Target, the bifunctional riboflavin kinase/FMN adenylyltransferase of Alistipes: MLIHRNFDSLPPIRRPAATIGSYDGVHAGHRAILGRIADIARERGGESVVVTFDPHPRSVVGSAPVMLLNTLPEKLALLAGTGIDHAVVVDFTPEFSRLSMEEFVERDLVGRLHVDTLLVGYNHHLGRDKRGDFDSLSELGRRSGFDVRMMPRQDVDAHKVSSTVIRGLVAGGNLRDAARCLGAPYFLSGRLAADGTVLGVESGKLLPPAGEYAVRVGRDFSDEGADARLTIGPGRALRLHGGEECLVPGNAVVTFL

Starting binder, a 119-residue nanobody: EVQLVESGGGVVQPGGSLRLSCAASGFTFGSFHMSWVRQAPGKGPEWVSWINDDGDITFYADSVKGRFTISRDNSKNTLYLQMNSLRPEDTALYYCATDSGDRDGFESSSQGTLVTVSS

Folding the sequences together gives this model.
């Protein structure tokens, strides 16, 4: 998967099939959409593109801070595992937040990405009814020469969860139900010090409650790791406990069991 | 203009009940998942409950499970929270929020209604 920052320096992308979202958690519902856009790209002889945001849009336009299921590096690692060809990370500034969807699509998706197909989710609409944004985008697609498709409700309904629910489950310590909704164990990434301290976990990363947790510790996302215990203390203090083979200093991915 | 207006807060004795309402306007209410969130004095926001767009799937924080019930009436554009067996630790500012499913950055929340549980 190739990673791009904004649309200013994109290489040529053949018949781009794009979808837009925050994709925090890359949960089962997200993977259904990402699988569908990959299928559309293959059908049309093109490449798949996920357009995502940093920071999370809610952190800019919302009334309360949003704790993240994934940091940007974690999200990009999960997206890379989905078979998507390109990720475009858009800087979600206050100025960007004032663009309409139509303005964003015309300027960036048409003018810079040269989008061939745009997939919108069943719940992706702004306005008074469930089809309003689809009809507006479909008209824009006819004017600008791209196809707009809607994710079938049946595919979305099979995974009736959201990042908000999963954040609530993690924050409440229900990591088993969170993993079921995610379709994968919850995890965090950081830097392991020699004394077992985990450093460099972003302040916006959502942690489960203070306590002790059975975990696996790997060097990166592809590493199965070794069994260990994680203590989450006051002030988001993180300490791993295990044999010396588990406590190798450096990059660490800590997966909750 | 997107508006979420809550009502039903107040002062109640421990073990009492309150029903919160959140009236929505300016958007297609039945297209959004909804949450209740609370903020106790001197603490950060705590997610309380969530309901999907059709109203057939609900989730609760463990601290309120079995005592609180989230519901919605899409014909009236209204979200509800029935709070039973209230405890002093339930004292907080309660507000409702939209959930667009992480795709478009659209979100709105109400200003909040104070619930005080004290003897």
């Amino acid at each position: 998967m190739l990673i791009h920052r904004n649309f200013d320096s994109l290489p040529p992308i053949r018949r781009p099939a794009a979808t837009i979202g925050s994709y925090d958690g890359v949960h089962a519902g997200h993977r259904a959409i990402l699988g569908r856009i990959a299928d559309i790209a293959r059908e049309r002889g093109g490449e798949s593109v996920v357009v995502t945001f940093d920071p999370h849009p809610r952190s800019v336009v919302g009334s309360a801070p949003v704790m993240l299921l994934n940091t940007l590096p974690e999200k990009l690692a999960l997206l890379a595992g989905t078979g998507i060809d390109h990720a475009v990370v858009v800087d979600f500034t206050p100025e960007f937040s004032r663009l309409s969807m139509e303005e964003f699509v015309e300027r960036d998706l048409v003018g810079r990405l040269h989008v061939d197909t745009l997939l919108v989710g069943y719940n992706h609409h702004l306005g008074r009814d469930k089809r309003g944004d689809f009809d507006s985008l479909s008209e824009l697609g006819r004017r600008s020469g791209f196809d707009v498709r809607m994710m079938p409700r049946q595919d979305v309904d099979a995974h009736k969860v959201s990042s908000t629910v999963i954040r609530g489950l993690v924050a409440g310590g229900n990591l088993r139900d969170a993993a079921r909704c995610l379709g994968a164990p919850y995890f965090l990434s950081g830097r392991l010090a020699a004394d077992g301290t985990v450093l460099g976990v972003e302040s916006g990363k959502l942690l489960p409650p203070a306590g002790e947790y059975a975990v696996r510790v790997g060097r990166d996302f592809s590493d199965e790791g070794a069994d260990a215990r994680l203590t989450i203390g006051p002030g988001r203090a993180l300490r791993l406990h295990g044999g010396e083979e588990c406590l190798v200093p450096g990059n660490a991915v800590v997966t909750f069991l | 203009e997107v508006q979420l207006v809550e009502s039903g807060g107040g002062v109640v004795q421990p073990g009492g009940s309150l029903r919160l309402s959140c009236a929505a306007s300016g958007f297609t209410f039945g297209s959004f998942h909804m949450s209740w969130v609370r903020q106790a004095p001197g603490k950060g926001p705590e997610w309380v409950s969530w309901i999907n767009d059709d109203g057939d799937i609900t989730f609760y924080a463990d601290s309120v499970k079995g005592r609180f019930t989230i519901s919605r009436d899409n014909s009236k554009n209204t979200l509800y929270l029935q709070m039973n067996s209230l405890r002093p630790e339930d004292t907080a500012l309660y507000y409702c929020a939209t959930d667009s499913g992480d795709r478009d950055g659209f979100e709105s929340s109400s200003q909040g209604t104070l619930v005080t549980v004290s003897s």

The target site includes loops spanning Gly121 to Arg128 and Val161 to Ser162, the strand residues Ile20 and Phe53, and helical positions such as Arg58, Arg153 and Thr164. Numbering is sequential along each chain, without an antibody scheme. All structures are modelled, and every binding effect is a prediction drawn from them. Each design is made from the best so far, called the parent, and compared with it.

## Design 1: position 52

Binder asparagine 52, in CDR2, is mutated to tryptophan. The starting nanobody has no reliable pose, so its contacts are unknown. The mutant is predicted to be a poorer binder than the parent. It cannot be placed confidently either, leaving the decline unexplained.

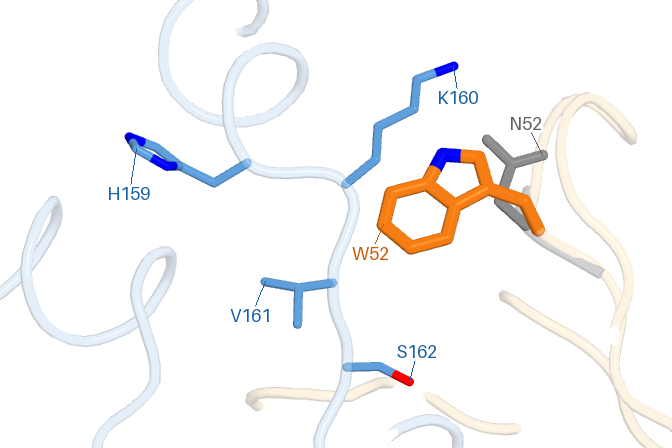
Asparagine 52 (old side chain, gray) to tryptophan (new, orange), with target His159 to Ser162 (blue). These views use one predicted model apiece and draw its polar contacts as dashes; the text follows the consensus of the predictions, so the two can differ.

## Design 2: positions 53 and 105

The binder takes aspartate 53 to leucine in CDR2 and glycine 105 to tryptophan in CDR3, both without known contacts. Introducing the pair is predicted to lower binding. The pose stays uncertain, and neither mutation can be blamed alone.

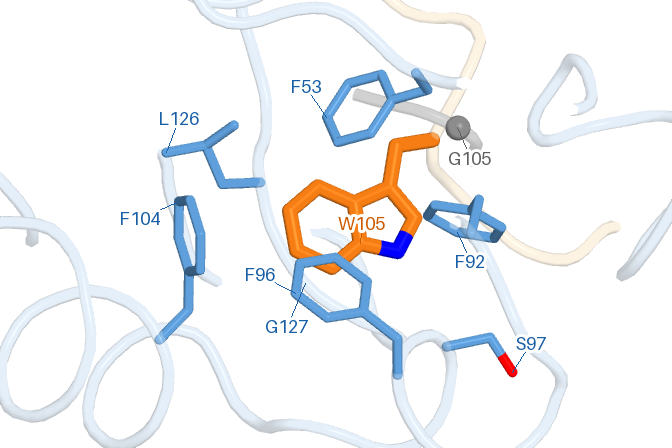
Glycine 105 to tryptophan, with target Phe53, Phe92, Phe96 and Leu126.

## Design 3: position 53

Binder aspartate 53 to glutamate lengthens an acid whose partners are unknown. Predicted affinity is essentially unaltered, and the start remains the parent. A pose does emerge, with Glu53 hydrogen bonding to target Asn123, but that bond apparently adds little.

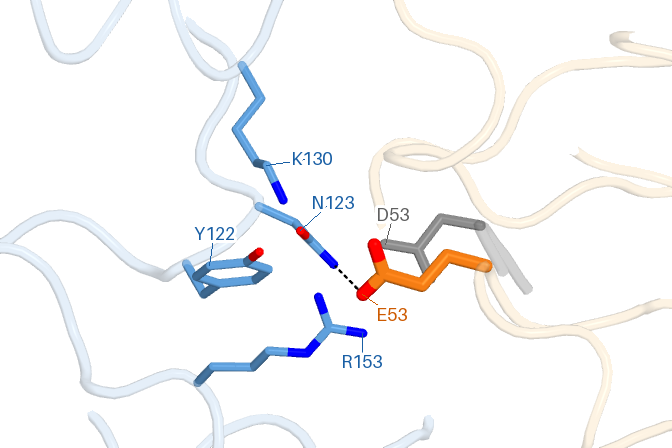
Aspartate 53 to glutamate, with target Asn123, Lys130 and Arg153.

## Design 4: position 105

Binder glycine 105, which has no assigned contacts, is mutated to phenylalanine. Predicted binding improves, and this design becomes the parent. The ring rests against target Ile20, Phe53 and Leu126, probably anchoring CDR3 in a hydrophobic pocket that glycine cannot fill.

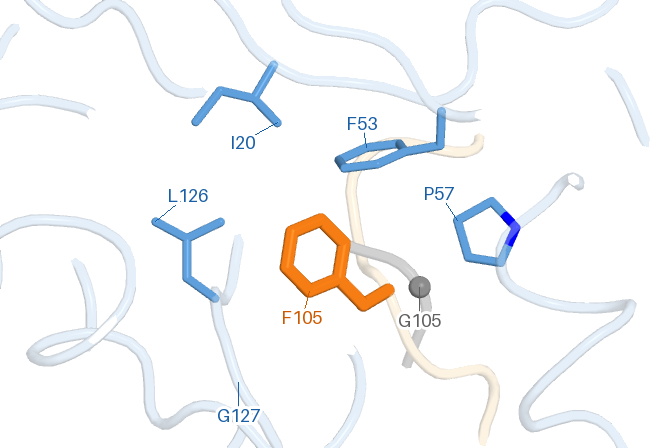
Glycine 105 to phenylalanine, with target Ile20, Phe53 and Leu126.

## Design 5: position 103

Binder arginine 103, which lies against target His124 and hydrogen bonds to it through the backbone, is mutated to lysine. Relative to the parent, this design is expected to bind about the same, and it is not retained. Lys103 contacts target Gly121 and His124, suggesting that either long, basic side chain serves similarly.

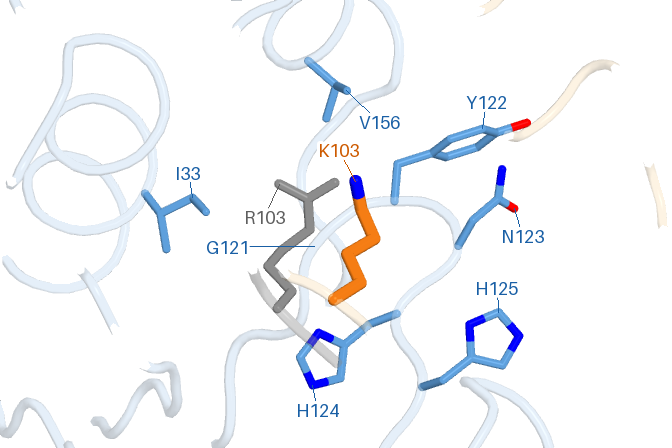
Arginine 103 to lysine, with target Gly121 to His125.

## Design 6: position 102

Binder aspartate 102 to leucine replaces a CDR3 acid that hydrogen bonds to the side chain and backbone of target Ser163. The result is predicted to be a far poorer binder. No reliable pose remains, plausibly because leucine, though similar in size, cannot accept those bonds.

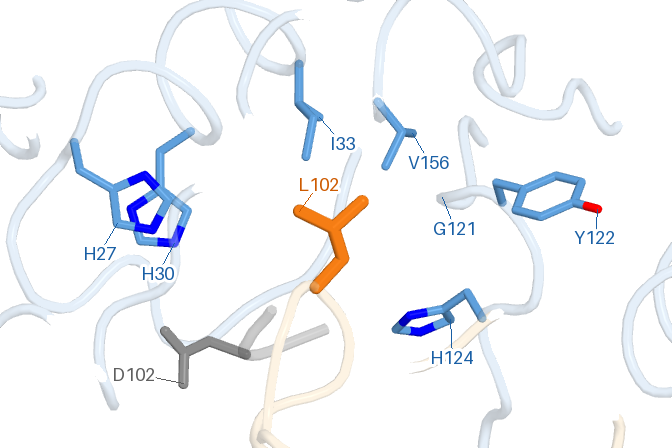
Aspartate 102 to leucine, overlaid on the parent's pose, with target His27, His30 and Ile33.

## Design 7: position 35

Binder serine 35, just after CDR1 and only grazing target Thr164, is mutated to tyrosine. Introducing it is predicted to raise binding greatly, and it is carried forward. Tyr35 sits against target Thr164, probably filling space that serine leaves empty. Elsewhere, binder Glu107 gains a salt bridge to target Arg58, and binder Asp53 and Asp54 escape the like charge of target Asp157, although binder Ser31 loses a hydrogen bond to target Asn123.

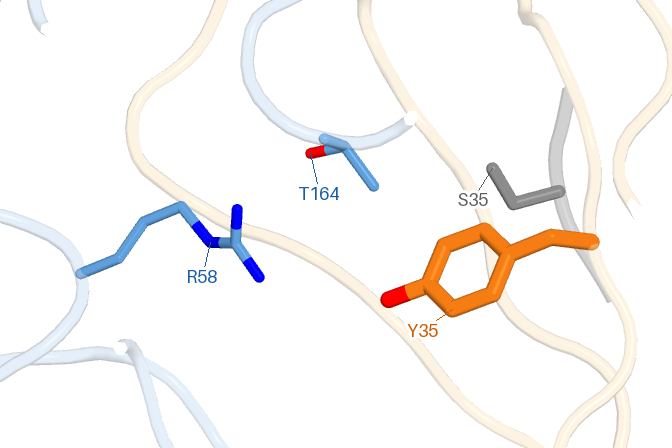
Serine 35 to tyrosine, with target Arg58 and Thr164.

## Design 8: position 102

Binder aspartate 102, now hydrogen bonded to target His27, His30 and Ser163 and touching Ser162, is mutated to histidine. Predicted affinity is severely compromised. The pose becomes uncertain, as with leucine, suggesting that polarity alone cannot replace a compact carboxylate.

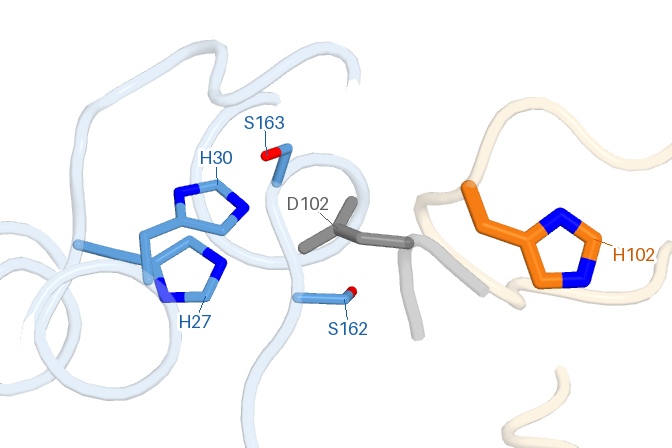
Aspartate 102 to histidine, overlaid on the parent's pose, with target His27, His30 and Ser163.

## Design 9: positions 53 and 103

The binder takes aspartate 53 to proline and arginine 103 to asparagine. The aspartate brushes target Arg153, while the arginine contacts target Asn123 and His124. Predicted binding worsens sharply. The nanobody cannot be reliably placed. Proline may distort CDR2, but this design does not separate the mutations.

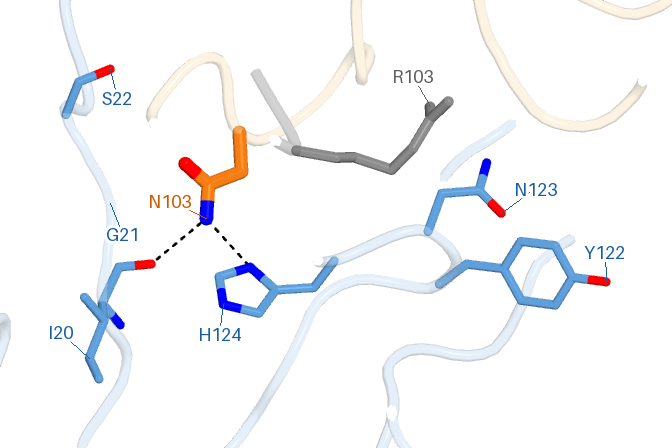
Arginine 103 to asparagine, with target Gly121, Asn123 and His124.

## Design 10: position 54

Binder aspartate 54 to arginine reverses a CDR2 charge that forms salt bridges with target Arg153 and Lys160. Relative to the parent, the mutant is predicted to bind better, and it is retained. Arg54 lies against target Arg153 despite their like charges, so local electrostatics do not explain the gain.

The benefit may come from a shifted pose, in which binder Trp47 meets target Val165, binder Trp50 meets target Ser162, and binder Asp62 hydrogen bonds to target Asn174. In exchange, binder Asp56 loses its salt bridge to target Lys160, and binder Phe59 leaves target Leu169 and Asp177.

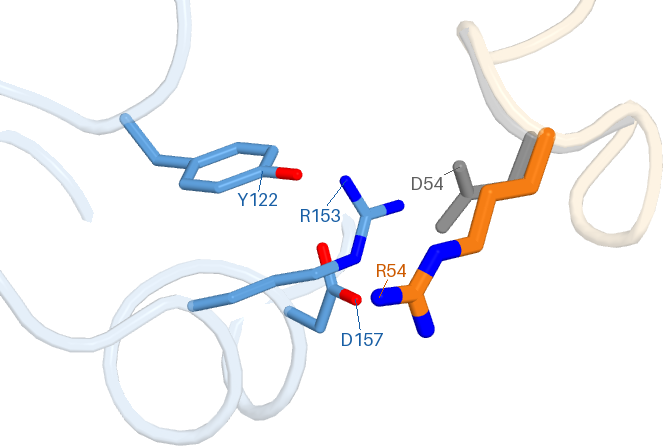
Aspartate 54 to arginine, with the old binder overlaid on the new pose beside target Tyr122, Arg153 and Asp157.

## Design 11: position 32

Binder phenylalanine 32, a CDR1 residue resting on target His125 and Lys130, is mutated to leucine. This is expected to be a much poorer binder than the parent. Leu32 keeps only the histidine contact, the pose shifts, and binder Asp62 parts from target Asn174. New contacts by binder Ser31 and Pro45 apparently cannot make up for the broad aromatic ring.

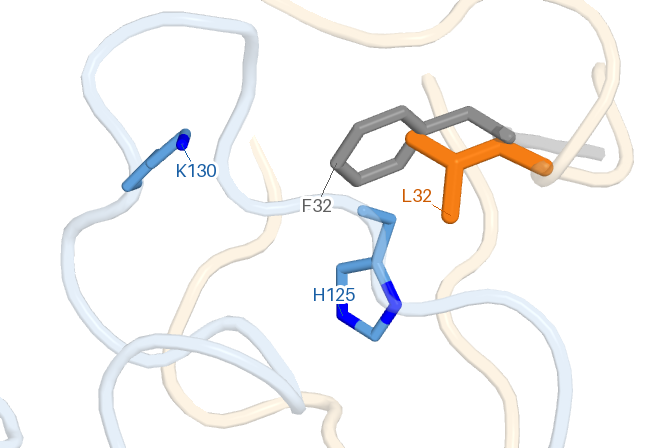
Phenylalanine 32 to leucine, with target His125 and Lys130.

## Design 12: position 105

Binder phenylalanine 105, now against target Pro57, Phe92 and Gly127, is mutated to tryptophan. Introducing the larger ring is expected to lower binding. Trp105 keeps those partners and adds target Phe53 and Phe104, while binder Asp62 loses its packing against target Asn174. The contacts do not clearly explain the decline; the pocket may accommodate phenylalanine with less strain.

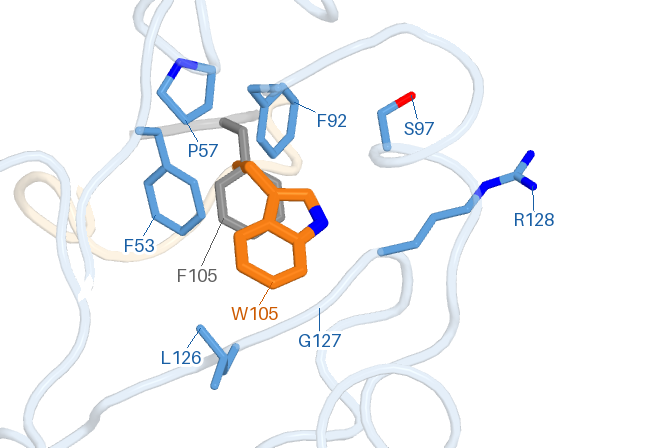
Phenylalanine 105 to tryptophan, with target Phe53, Pro57, Phe92 and Gly127.

## Design 13: position 50

Binder tryptophan 50, at the start of CDR2 and covering target Ser162, Thr164 and Val165, is mutated to tyrosine. Predicted affinity is heavily compromised. No dependable pose results, perhaps because the smaller ring cannot span this surface.

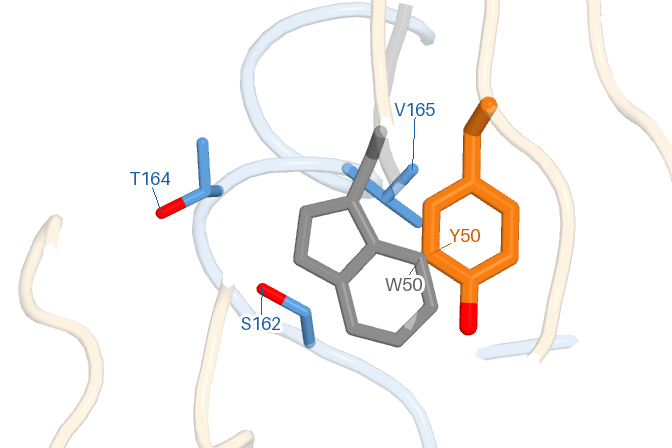
Tryptophan 50 to tyrosine, with target Ser162, Thr164 and Val165.

## Design 14: position 31

Binder serine 31, in CDR1 with a backbone hydrogen bond to target Asn123, is mutated to lysine. Modelled binding worsens. Lys31 only skims target Asn123, His125 and Asp133, forming no salt bridge. The lost bond may outweigh one gained between binder Trp50 and target Ser162.

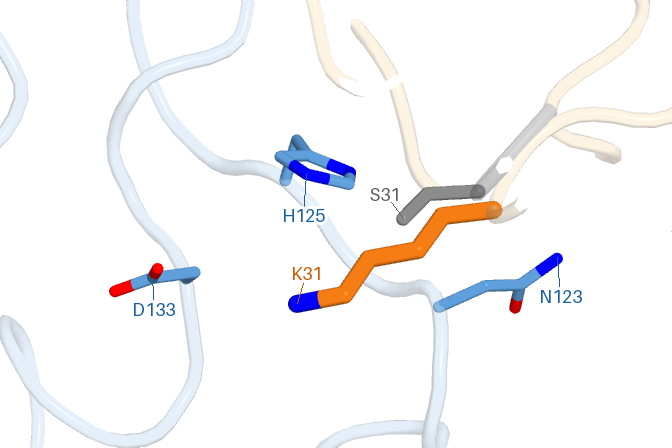
Serine 31 to lysine, with target Asn123, His125 and Asp133.

## Design 15: positions 59 and 103

The binder takes phenylalanine 59 to tryptophan, beside CDR2, and arginine 103 to asparagine. The phenylalanine touches target Lys160 and Val165, and the arginine target His124 and His125. Relative to the parent, the double mutant is predicted to bind better, and both mutations are kept.

In a shifted pose, Trp59 covers target Val165, Gly168 and Leu169. Binder Asn103 hydrogen bonds to target Thr19, to the Gly121 backbone and, through its own backbone, to His124. Binder framework residues Val37, Gln39 and Pro45 reach target Pro65, while binder Trp47 leaves target Val165. Either mutation could drive the gain, although the result makes proline the likelier liability in design 9.

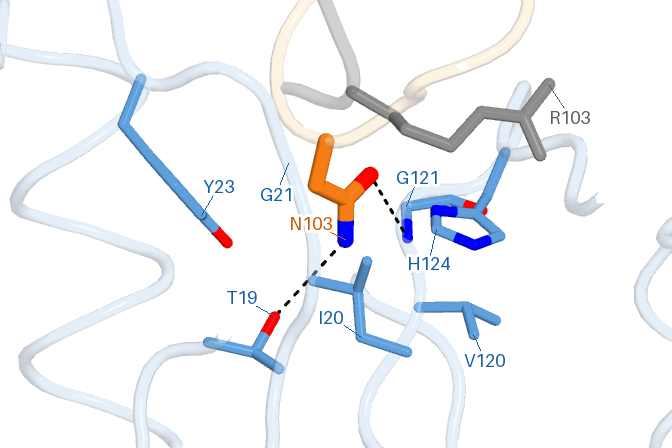
Arginine 103 to asparagine, with the old binder overlaid on the new pose beside target Thr19, Gly121 and His124.

## Design 16: position 99

Binder aspartate 99, at the base of CDR3 and hydrogen bonded to target Ser162 and Thr164, is mutated to asparagine. The mutant is predicted to be a far weaker binder. Its placement is uncertain despite the similar side-chain shape, suggesting that these target hydroxyls favor a charged acceptor.

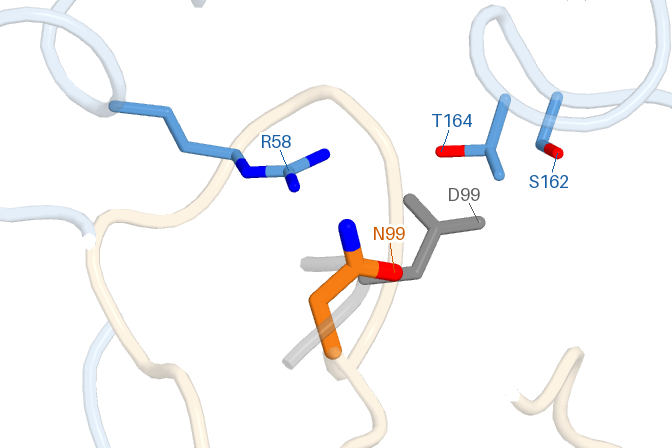
Aspartate 99 to asparagine, with target Arg58, Ser162 and Thr164.

## Design 17: position 103

Binder asparagine 103, bonded to target Thr19, Gly121 and His124 and touching Val120, is mutated to aspartate. Introducing the acid is predicted to lower binding. Asp103 merely grazes target Ser22, and contacts rearrange elsewhere: binder His33 gains a hydrogen bond to target Asn123, while binder Ser109 loses one to target Ser63. Unlike arginine, lysine and asparagine, aspartate is negative and lacks a side-chain hydrogen bond donor, which may explain the loss.

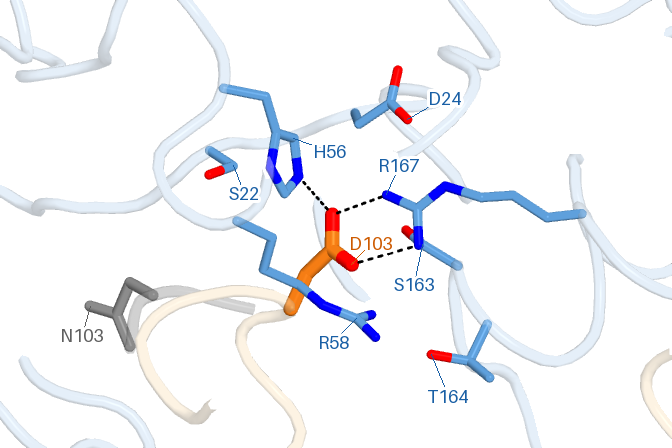
Asparagine 103 to aspartate, with the old binder overlaid on the new pose beside target Ser22, Asp24 and Arg58.

## The final design and the target's preferences

Design 15 ranks best overall: EVQLVESGGGVVQPGGSLRLSCAASGFTFGSFHMYWVRQAPGKGPEWVSWINDRGDITWYADSVKGRFTISRDNSKNTLYLQMNSLRPEDTALYYCATDSGDNDFFESSSQGTLVTVSS

It differs from the start by Tyr35, Arg54, Trp59, Asn103 and Phe105, and is predicted to bind far better, with a confidently modelled interface.

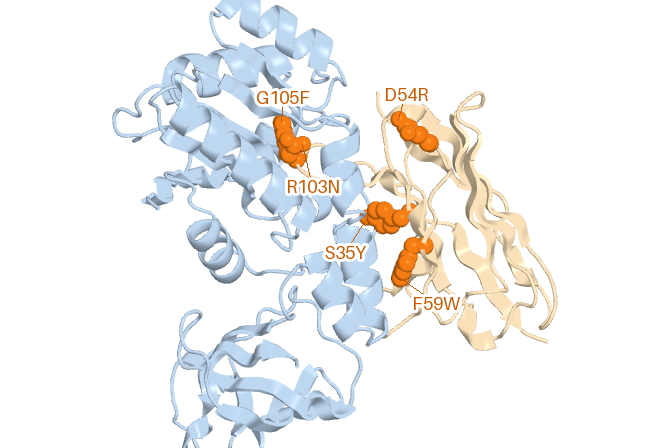
The final complex, with the target pale blue, the binder pale orange and side chains differing from the start as orange spheres.

The predictions favor aromatic binder residues matched in size to their sites. Phe105 occupies the pocket formed by target Phe53, Phe92, Phe96 and Leu126. Binder Tyr35, Trp47, Trp50 and Trp59 cover the target's helical surface from Thr164 to Ala171, and binder Phe32 rests on target His125.

Among polar binder positions, they favor aspartate at 99, facing target Ser162 and Thr164, and at 102, which ends up beside target His30 and Ile33. Binder Asn103 suits the region around target Thr19 and Gly121, although its advantage over arginine appears only together with Trp59. Binder Asp53 and Glu107 pair with target Arg153 and Arg58, respectively, while the preference for binder Arg54 may depend on the whole pose.

The predictions argue against shrinking the binder's rings at 32 and 50, enlarging the ring at 105, replacing the acids at 99 and 102, or introducing lysine at 31, aspartate at 103 or, less certainly, proline at 53.